Designing a minibinder against the SiaC family regulatory phosphoprotein domain-containing protein from Ekhidna

This site posed a problem of mixed chemistry. The target's helices and loops placed hydrophobic side chains beside polar groups and charges of both signs, so a binder had to cover greasy surface without leaving polar atoms stripped of water and unpaired.

Target sequence, possibly one domain of the protein: MDYFRKATATSPAVIMDAQYQSVLIKGSSTCINMDEYGSVLKVIQVQLNRGNYSDVNIKLSHFNTRAAKALLLLFKSIKTSNKSIAINWVYDKSNEEMKQMGQDYSDLLEMEFNFSCN

Starting binder, 91 residues: MTLKELVDEIIEIMNDRKLNAYEQAKLAKELIKKMAKKIKSKEAKKFYKEKAKELKGFIKLFKKGKVTKENIIKFEYLAVKVLLKYYKISQ

The two are predicted to dock like this:
């Protein structure tokens, strides 16, 4: 396991697993401290650039405006890297608004996302 | 204030722990109305006017003390849509 960050009440769990070439961001993100969240995003970006990851799995129940900006920056960095990294947007079937948020990012960034529901 | 400054202020308001949801919704509505005034694109101006109108509903709910997890999440989604629309039109 290359990196593990435990979920908190206001921030998601982050798991980067080089064996499975996978990144998981899971939970809810109501980011209180942009400096802390920015540090986590920088770790993810550095590891994505150094490692050989094939997918990033977004499994968030909701997120606030600070987290939305942080996610945008992460996705932009993936796009500009030109690496073949799949973005998997996982949403709860009952949460149509979360599906719409993933579609909004995909449209905005002109990046294909893979959508799946739990 | 520029559109960028208005969006940054909305983000700060949404994350200000000294403000309750009612105060956040009222201030966000004011800022979104200012964004609509500055935007030249008819399509984008309409989007922001519609979001400001939707905020009236949240303001009413929060004034009545209906500050539920569901209503807070929906309010946050509205704010995120405002933010993402800005990034779309500023490209």

Every structure and binding outcome here came from computational prediction, and none was measured.

The starting binder used its first and fourth helices. Helix 1 met the target around Asn64, Thr65 and Arg66, while helix 4 ran from the target's His62 past Met101 to Leu108. All swaps below were made in the binder.

1. M14E, in helix 1, was predicted to improve binding over the starting design. Methionine had simply rested against the target's Thr65. Glutamate lay against both Asn64 and Thr65 and hydrogen bonded to the threonine's backbone and side chain, while the binder's Asn15 gave up its own bond to Thr65. A carboxylate plausibly suited this patch because it can accept hydrogen bonds from amide and hydroxyl groups. Glu14 was carried forward.

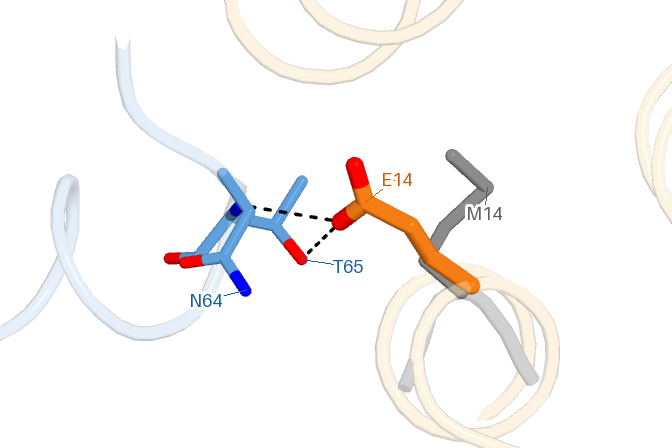
M14E beside target Asn64 and Thr65, with the old side chain in gray, the new one in orange and target residues in blue. The close-ups each come from a single predicted structure, whose polar contacts are dashed; the text goes by what most predictions agree on, which may be fewer bonds.

2. E14A and R17L together left predicted affinity about level with the best design so far. Alanine lost the glutamate's hydrogen bonds, and leucine, in the loop after helix 1, lost a faint contact with target Ile32. New hydrogen bonds ran from the binder's Ile11 backbone to target Thr65 and from its Asn15 to the backbone of target Thr30, which may have compensated. Neither swap was kept.

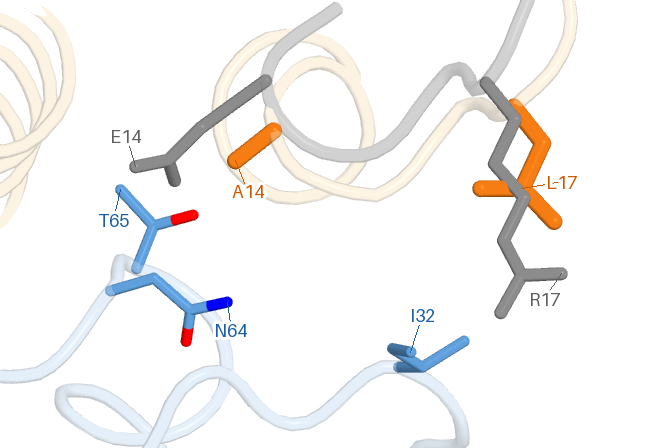
E14A and R17L with target Ile32, Asn64 and Thr65.

3. With N15G, in helix 1, predicted affinity hardly changed. Asparagine had hydrogen bonded to target Asn64 and leaned on Arg66, whereas glycine only grazed Arg66. The binder's Glu14 loosened its hold on target Thr65, but its Ile11 gained contacts with Thr65 and Arg66. Gains and losses apparently balanced, and Asn15 stayed.

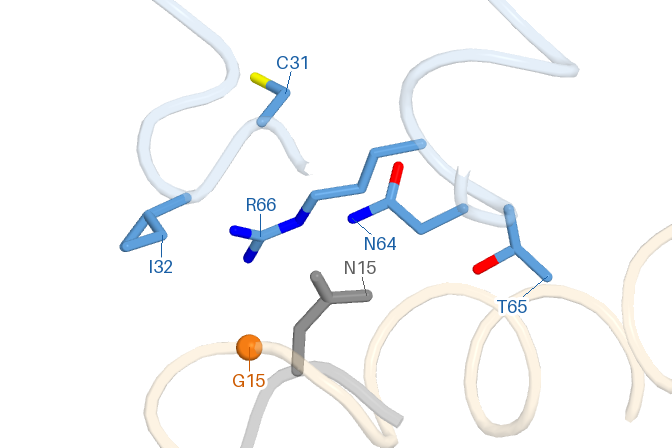
N15G near target Cys31, Ile32, Asn64, Thr65 and Arg66.

4. The design combining N15S and E30K scored about the same as the best design so far. Serine remained against target Arg66 and exchanged the hydrogen bond to Asn64 for one to the backbone of target Cys31, seemingly an even trade. Binder position 30, in helix 2, made no lasting contact with either charge. Both swaps were set aside.

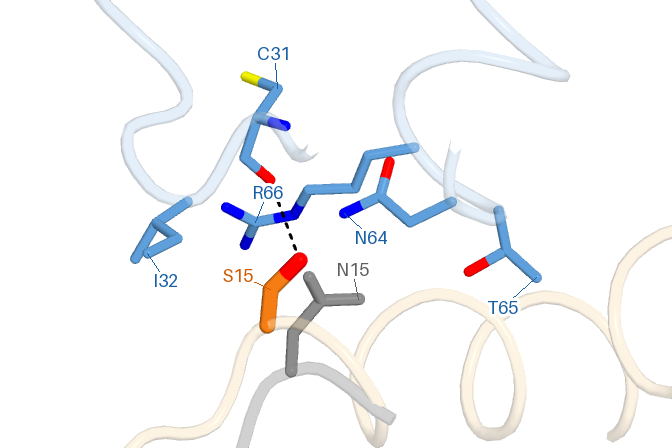
N15S near target Cys31, Ile32, Asn64, Thr65 and Arg66.

5. E14I made a far poorer predicted binder. Isoleucine held none of the glutamate's contacts with target Asn64 and Thr65, and in helix 4 the binder's Val80 came away from Asn64 and its Leu83 from Thr65. Lost hydrogen bonds were probably not the whole cause, since alanine had been tolerated in design 2. A bulky, beta-branched side chain may have fitted this polar spot badly enough to disturb both helices. Glu14 was retained.

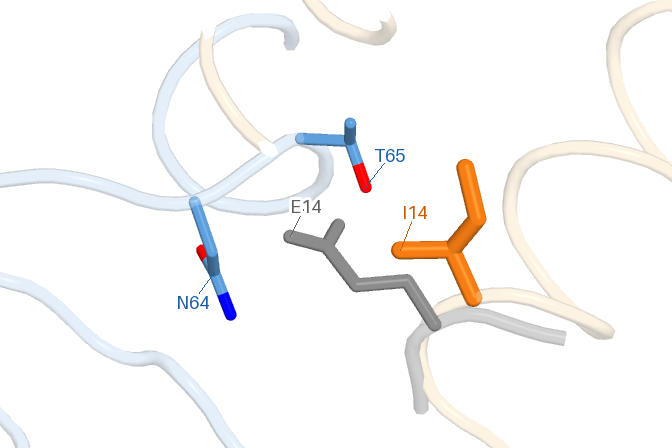
E14I with target Asn64 and Thr65.

6. Y77F, in helix 4, had little effect on predicted affinity. Removing the hydroxyl removed hydrogen bonds to the target's Ser61 backbone and Asn95, while the ring still lay against His62, Glu97, Met98 and Met101. Such bonds can be worth little when water makes an equally good partner, which may have been the case here. Tyr77 stayed.

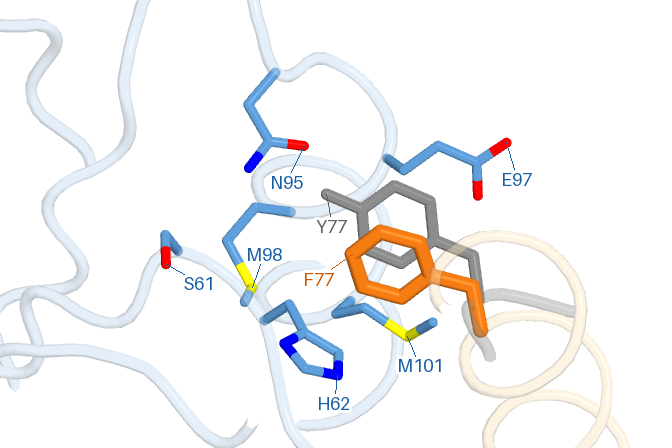
Y77F among target Ser61, His62, Asn95, Glu97, Met98 and Met101.

7. Predicted affinity decreased sharply with Y87Q, near the end of helix 4. Tyrosine had covered the target's Lys69, Leu72 and Leu108, and glutamine reached the leucines but not the lysine. One reading was that a smaller, neutral amide offered neither the ring's broad hydrophobic face nor a charge to attract the lysine. The swap was dropped.

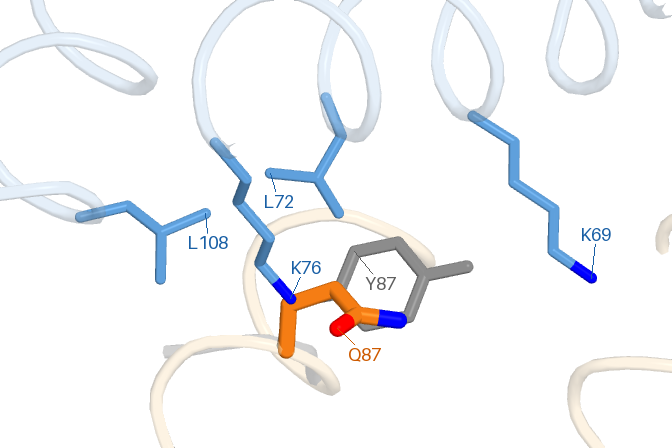
Y87Q facing target Lys69, Leu72, Lys76 and Leu108.

8. Y77A with K88Q, both in helix 4, scored on a par with the best design so far. Alanine gave up the tyrosine's hydrogen bonds and most of its packing, just brushing target Glu97 and Met101. Glutamine lost the lysine's salt bridge to target Asp107, while the binder's Gln91 settled against target Leu108. The contacts did not explain why so much could be removed at so little cost. Neither swap was carried forward.

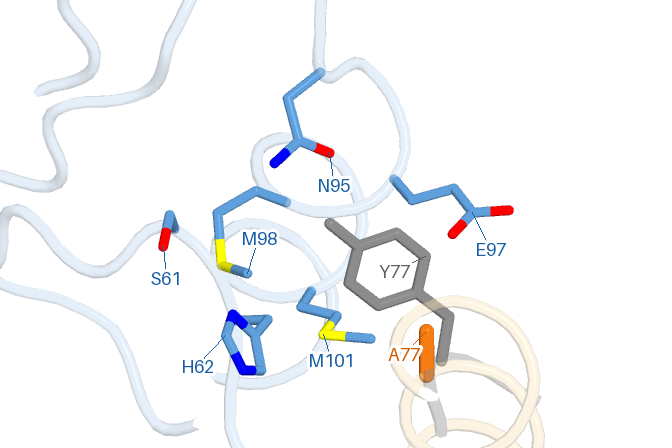
Y77A among target Ser61, His62, Asn95, Glu97, Met98 and Met101.

9. Y87E was predicted to leave binding essentially unchanged. Like glutamine, glutamate touched target Leu72 and Leu108 and lost Lys69, although here the binder's Leu83 picked up that lysine. Because glutamate and glutamine are nearly the same shape, charge was the likeliest reason for their different outcomes. Attraction to the target's nearby lysines may have offset the missing ring, though no salt bridge appeared. Tyr87 remained.

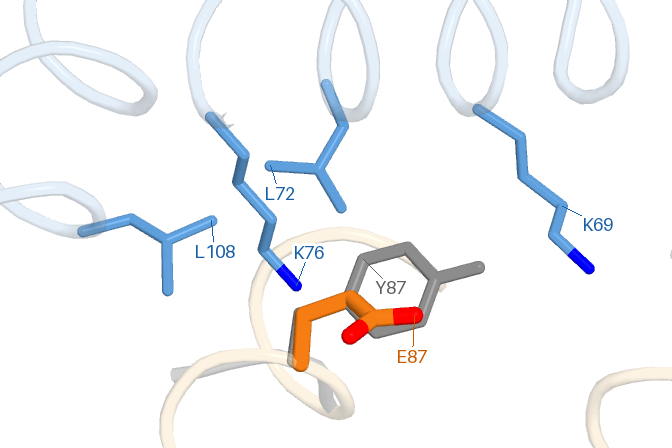
Y87E facing target Lys69, Leu72, Lys76 and Leu108.

10. The helix 4 pair E76L and K81R scored above the best design so far. Glutamate had only skimmed the target's Thr30, His62, Phe63 and Asn64, whereas leucine sat against Asn64. Arginine exchanged the lysine's salt bridge to target Glu97 for one to Asp104 and also lay along Gln100. Elsewhere, binder Asn15 reached target Ile32 and binder Leu84 reached Asp104. Leucine may have spared the cost of partly burying an unpaired charge, and arginine may have added packing, but this design could not separate the two. Both were carried forward.

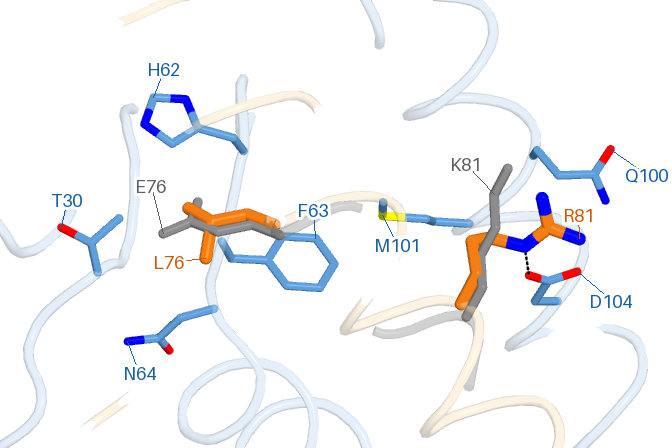
E76L and K81R with target Thr30, His62, Phe63, Asn64, Gln100, Met101 and Asp104.

11. L84R, in helix 4, was predicted to impair binding severely. Leucine had nestled against the target's Asp104 and Tyr105. The arginine variant could not be placed reliably on the target, so its contacts were unknown. A long, charged side chain probably could not replace compact hydrophobic packing against the aromatic ring, even with an aspartate nearby. Leu84 was kept.

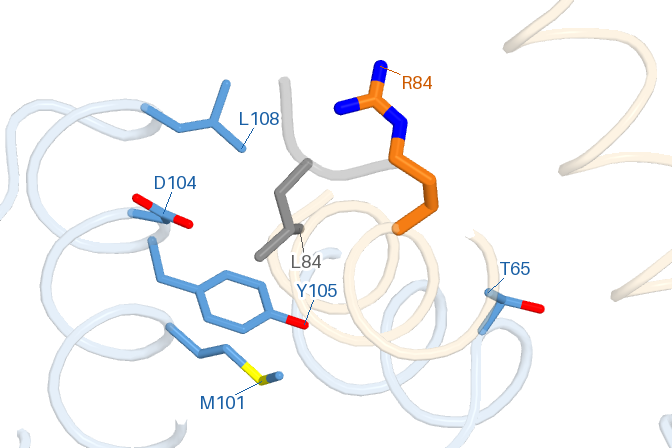
L84R laid onto the earlier design's pose, with target Thr65, Met101, Asp104, Tyr105 and Leu108.

12. After A79G, in helix 4, predicted affinity was much as before. Both residues made only glancing contact with target Thr65, and the binder's Lys88 gained a salt bridge to target Asp107. Glycine generally makes a helix less stable, but the missing methyl group seemed to matter little to this interface. Ala79 stayed.

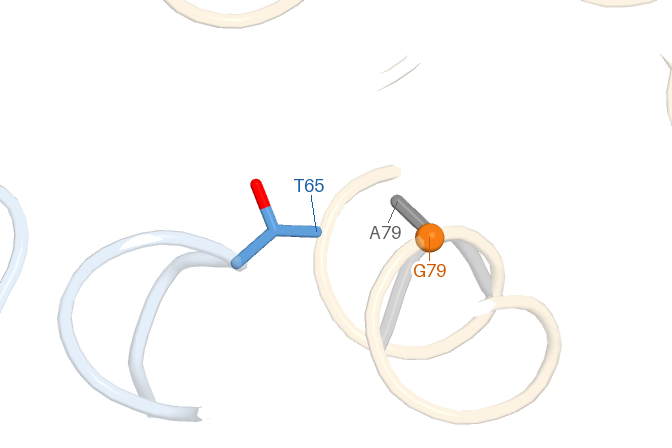
A79G beside target Thr65.

13. The reversal R81K scored level with the best design so far. Lysine returned to its salt bridge with target Glu97, the arginine's contacts with Gln100 and Asp104 disappeared, and binder Leu84 left Asp104. Either acidic partner apparently served. Since Leu76 was still present, this pointed to E76L as the likelier source of the gain in design 10. Arg81 remained in place.

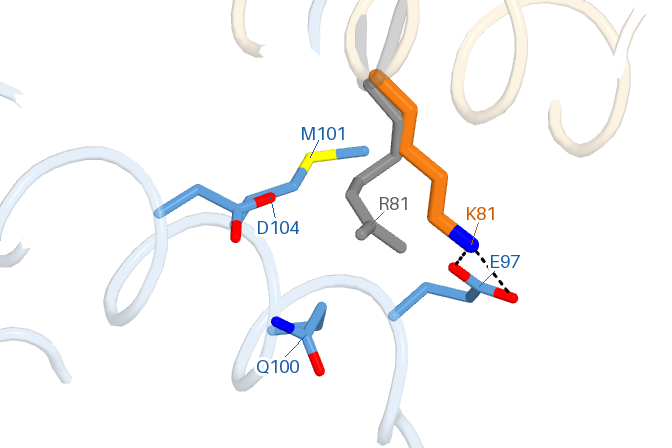
R81K with target Glu97, Gln100, Met101 and Asp104.

14. With V80F, in helix 4, predicted affinity was far lower. Valine had sat at the heart of the interface, surrounded by the target's Phe63, Asn64, Thr65, Ala68 and Met101. No trustworthy arrangement of the complex emerged with phenylalanine. The ring was most likely too large for a hollow that valine already filled, and Val80 was retained.

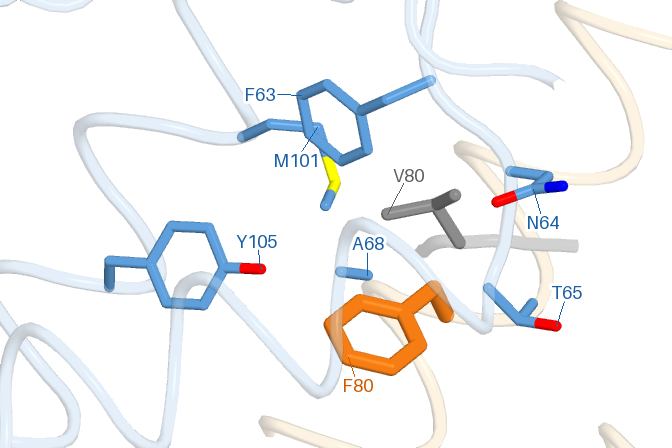
V80F among target Phe63, Asn64, Thr65, Ala68, Met101 and Tyr105.

15. N15D scored far below the best design so far. Asparagine had rested on target Ile32 and Arg66. Aspartate kept the Ile32 contact and formed a salt bridge with Arg66, but the binder's Glu12 lost its own bridge to that arginine, and its Val80 lost target Asn64. The new ion pair thus only replaced an existing one. Another carboxylate beside binder Glu12 and Glu14 may also have crowded too much negative charge together. The swap was discarded.

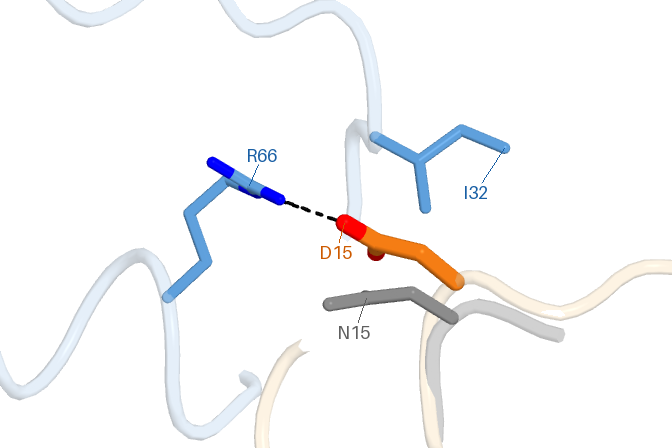
N15D with target Ile32 and Arg66.

16. When N15G was tried again, now alongside Leu76 and Arg81, predicted affinity increased. Glycine made only light contact with target Ile32 and Arg66, where asparagine had packed. Arg66 left the binder's Glu12, formed a salt bridge with its Glu14 and hydrogen bonded to its Ile11 backbone. Removing the side chain plausibly gave the arginine room to approach helix 1. The same swap had been neutral in design 3, so its value appeared to depend on the rest of the interface. Gly15 was kept.

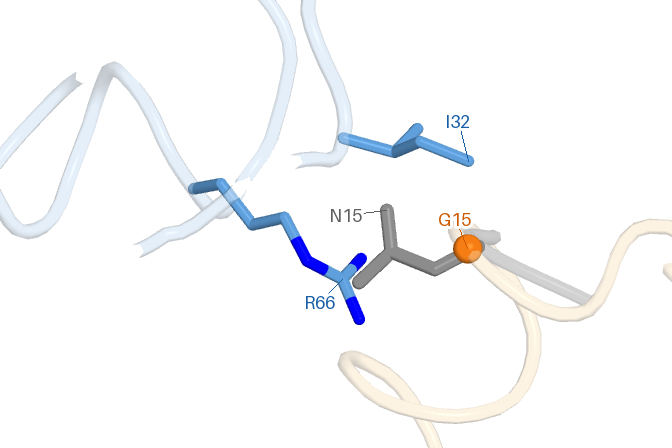
N15G with target Ile32 and Arg66.

Design 16 was the best overall. It carried M14E, N15G, E76L and K81R, was a far better predicted binder than the starting design, and had a confidently modelled interface.

Final sequence: MTLKELVDEIIEIEGDRKLNAYEQAKLAKELIKKMAKKIKSKEAKKFYKEKAKELKGFIKLFKKGKVTKENIIKFLYLAVRVLLKYYKISQ

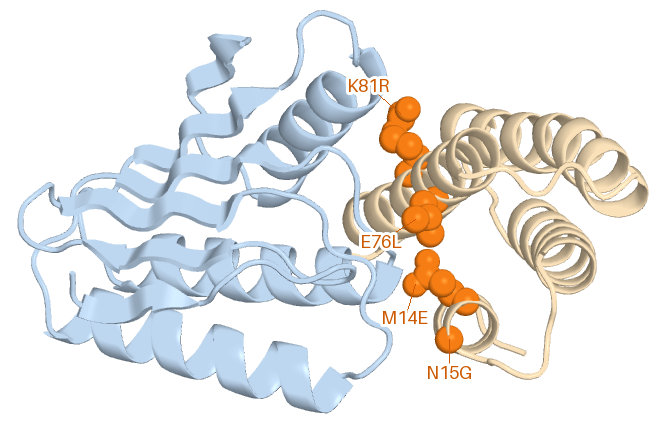
The whole final complex, with the target in pale blue, the binder in pale orange and side chains that differ from the start as orange spheres.

The predictions favored a binder with compact hydrophobic side chains along helix 4: Val80 in the hollow between target Phe63, Ala68 and Met101, and Leu84 against target Tyr105. Leucine also seemed preferable to glutamate at binder position 76, beside target Asn64. Position 87, over target Leu72 and Leu108, accepted tyrosine or glutamate, and position 81 accepted either arginine or lysine opposite the target's acidic residues. The binder's Tyr77 and Lys88 mattered less than their contacts suggested.

On helix 1, the predictions favored glutamate at position 14, pairing with target Thr65 and Arg66, and, once Leu76 and Arg81 were present, glycine at position 15. The binder choices they disfavored strongly were a large ring at 80, arginine at 84, glutamine at 87, branched isoleucine at 14 and aspartate's added negative charge at 15.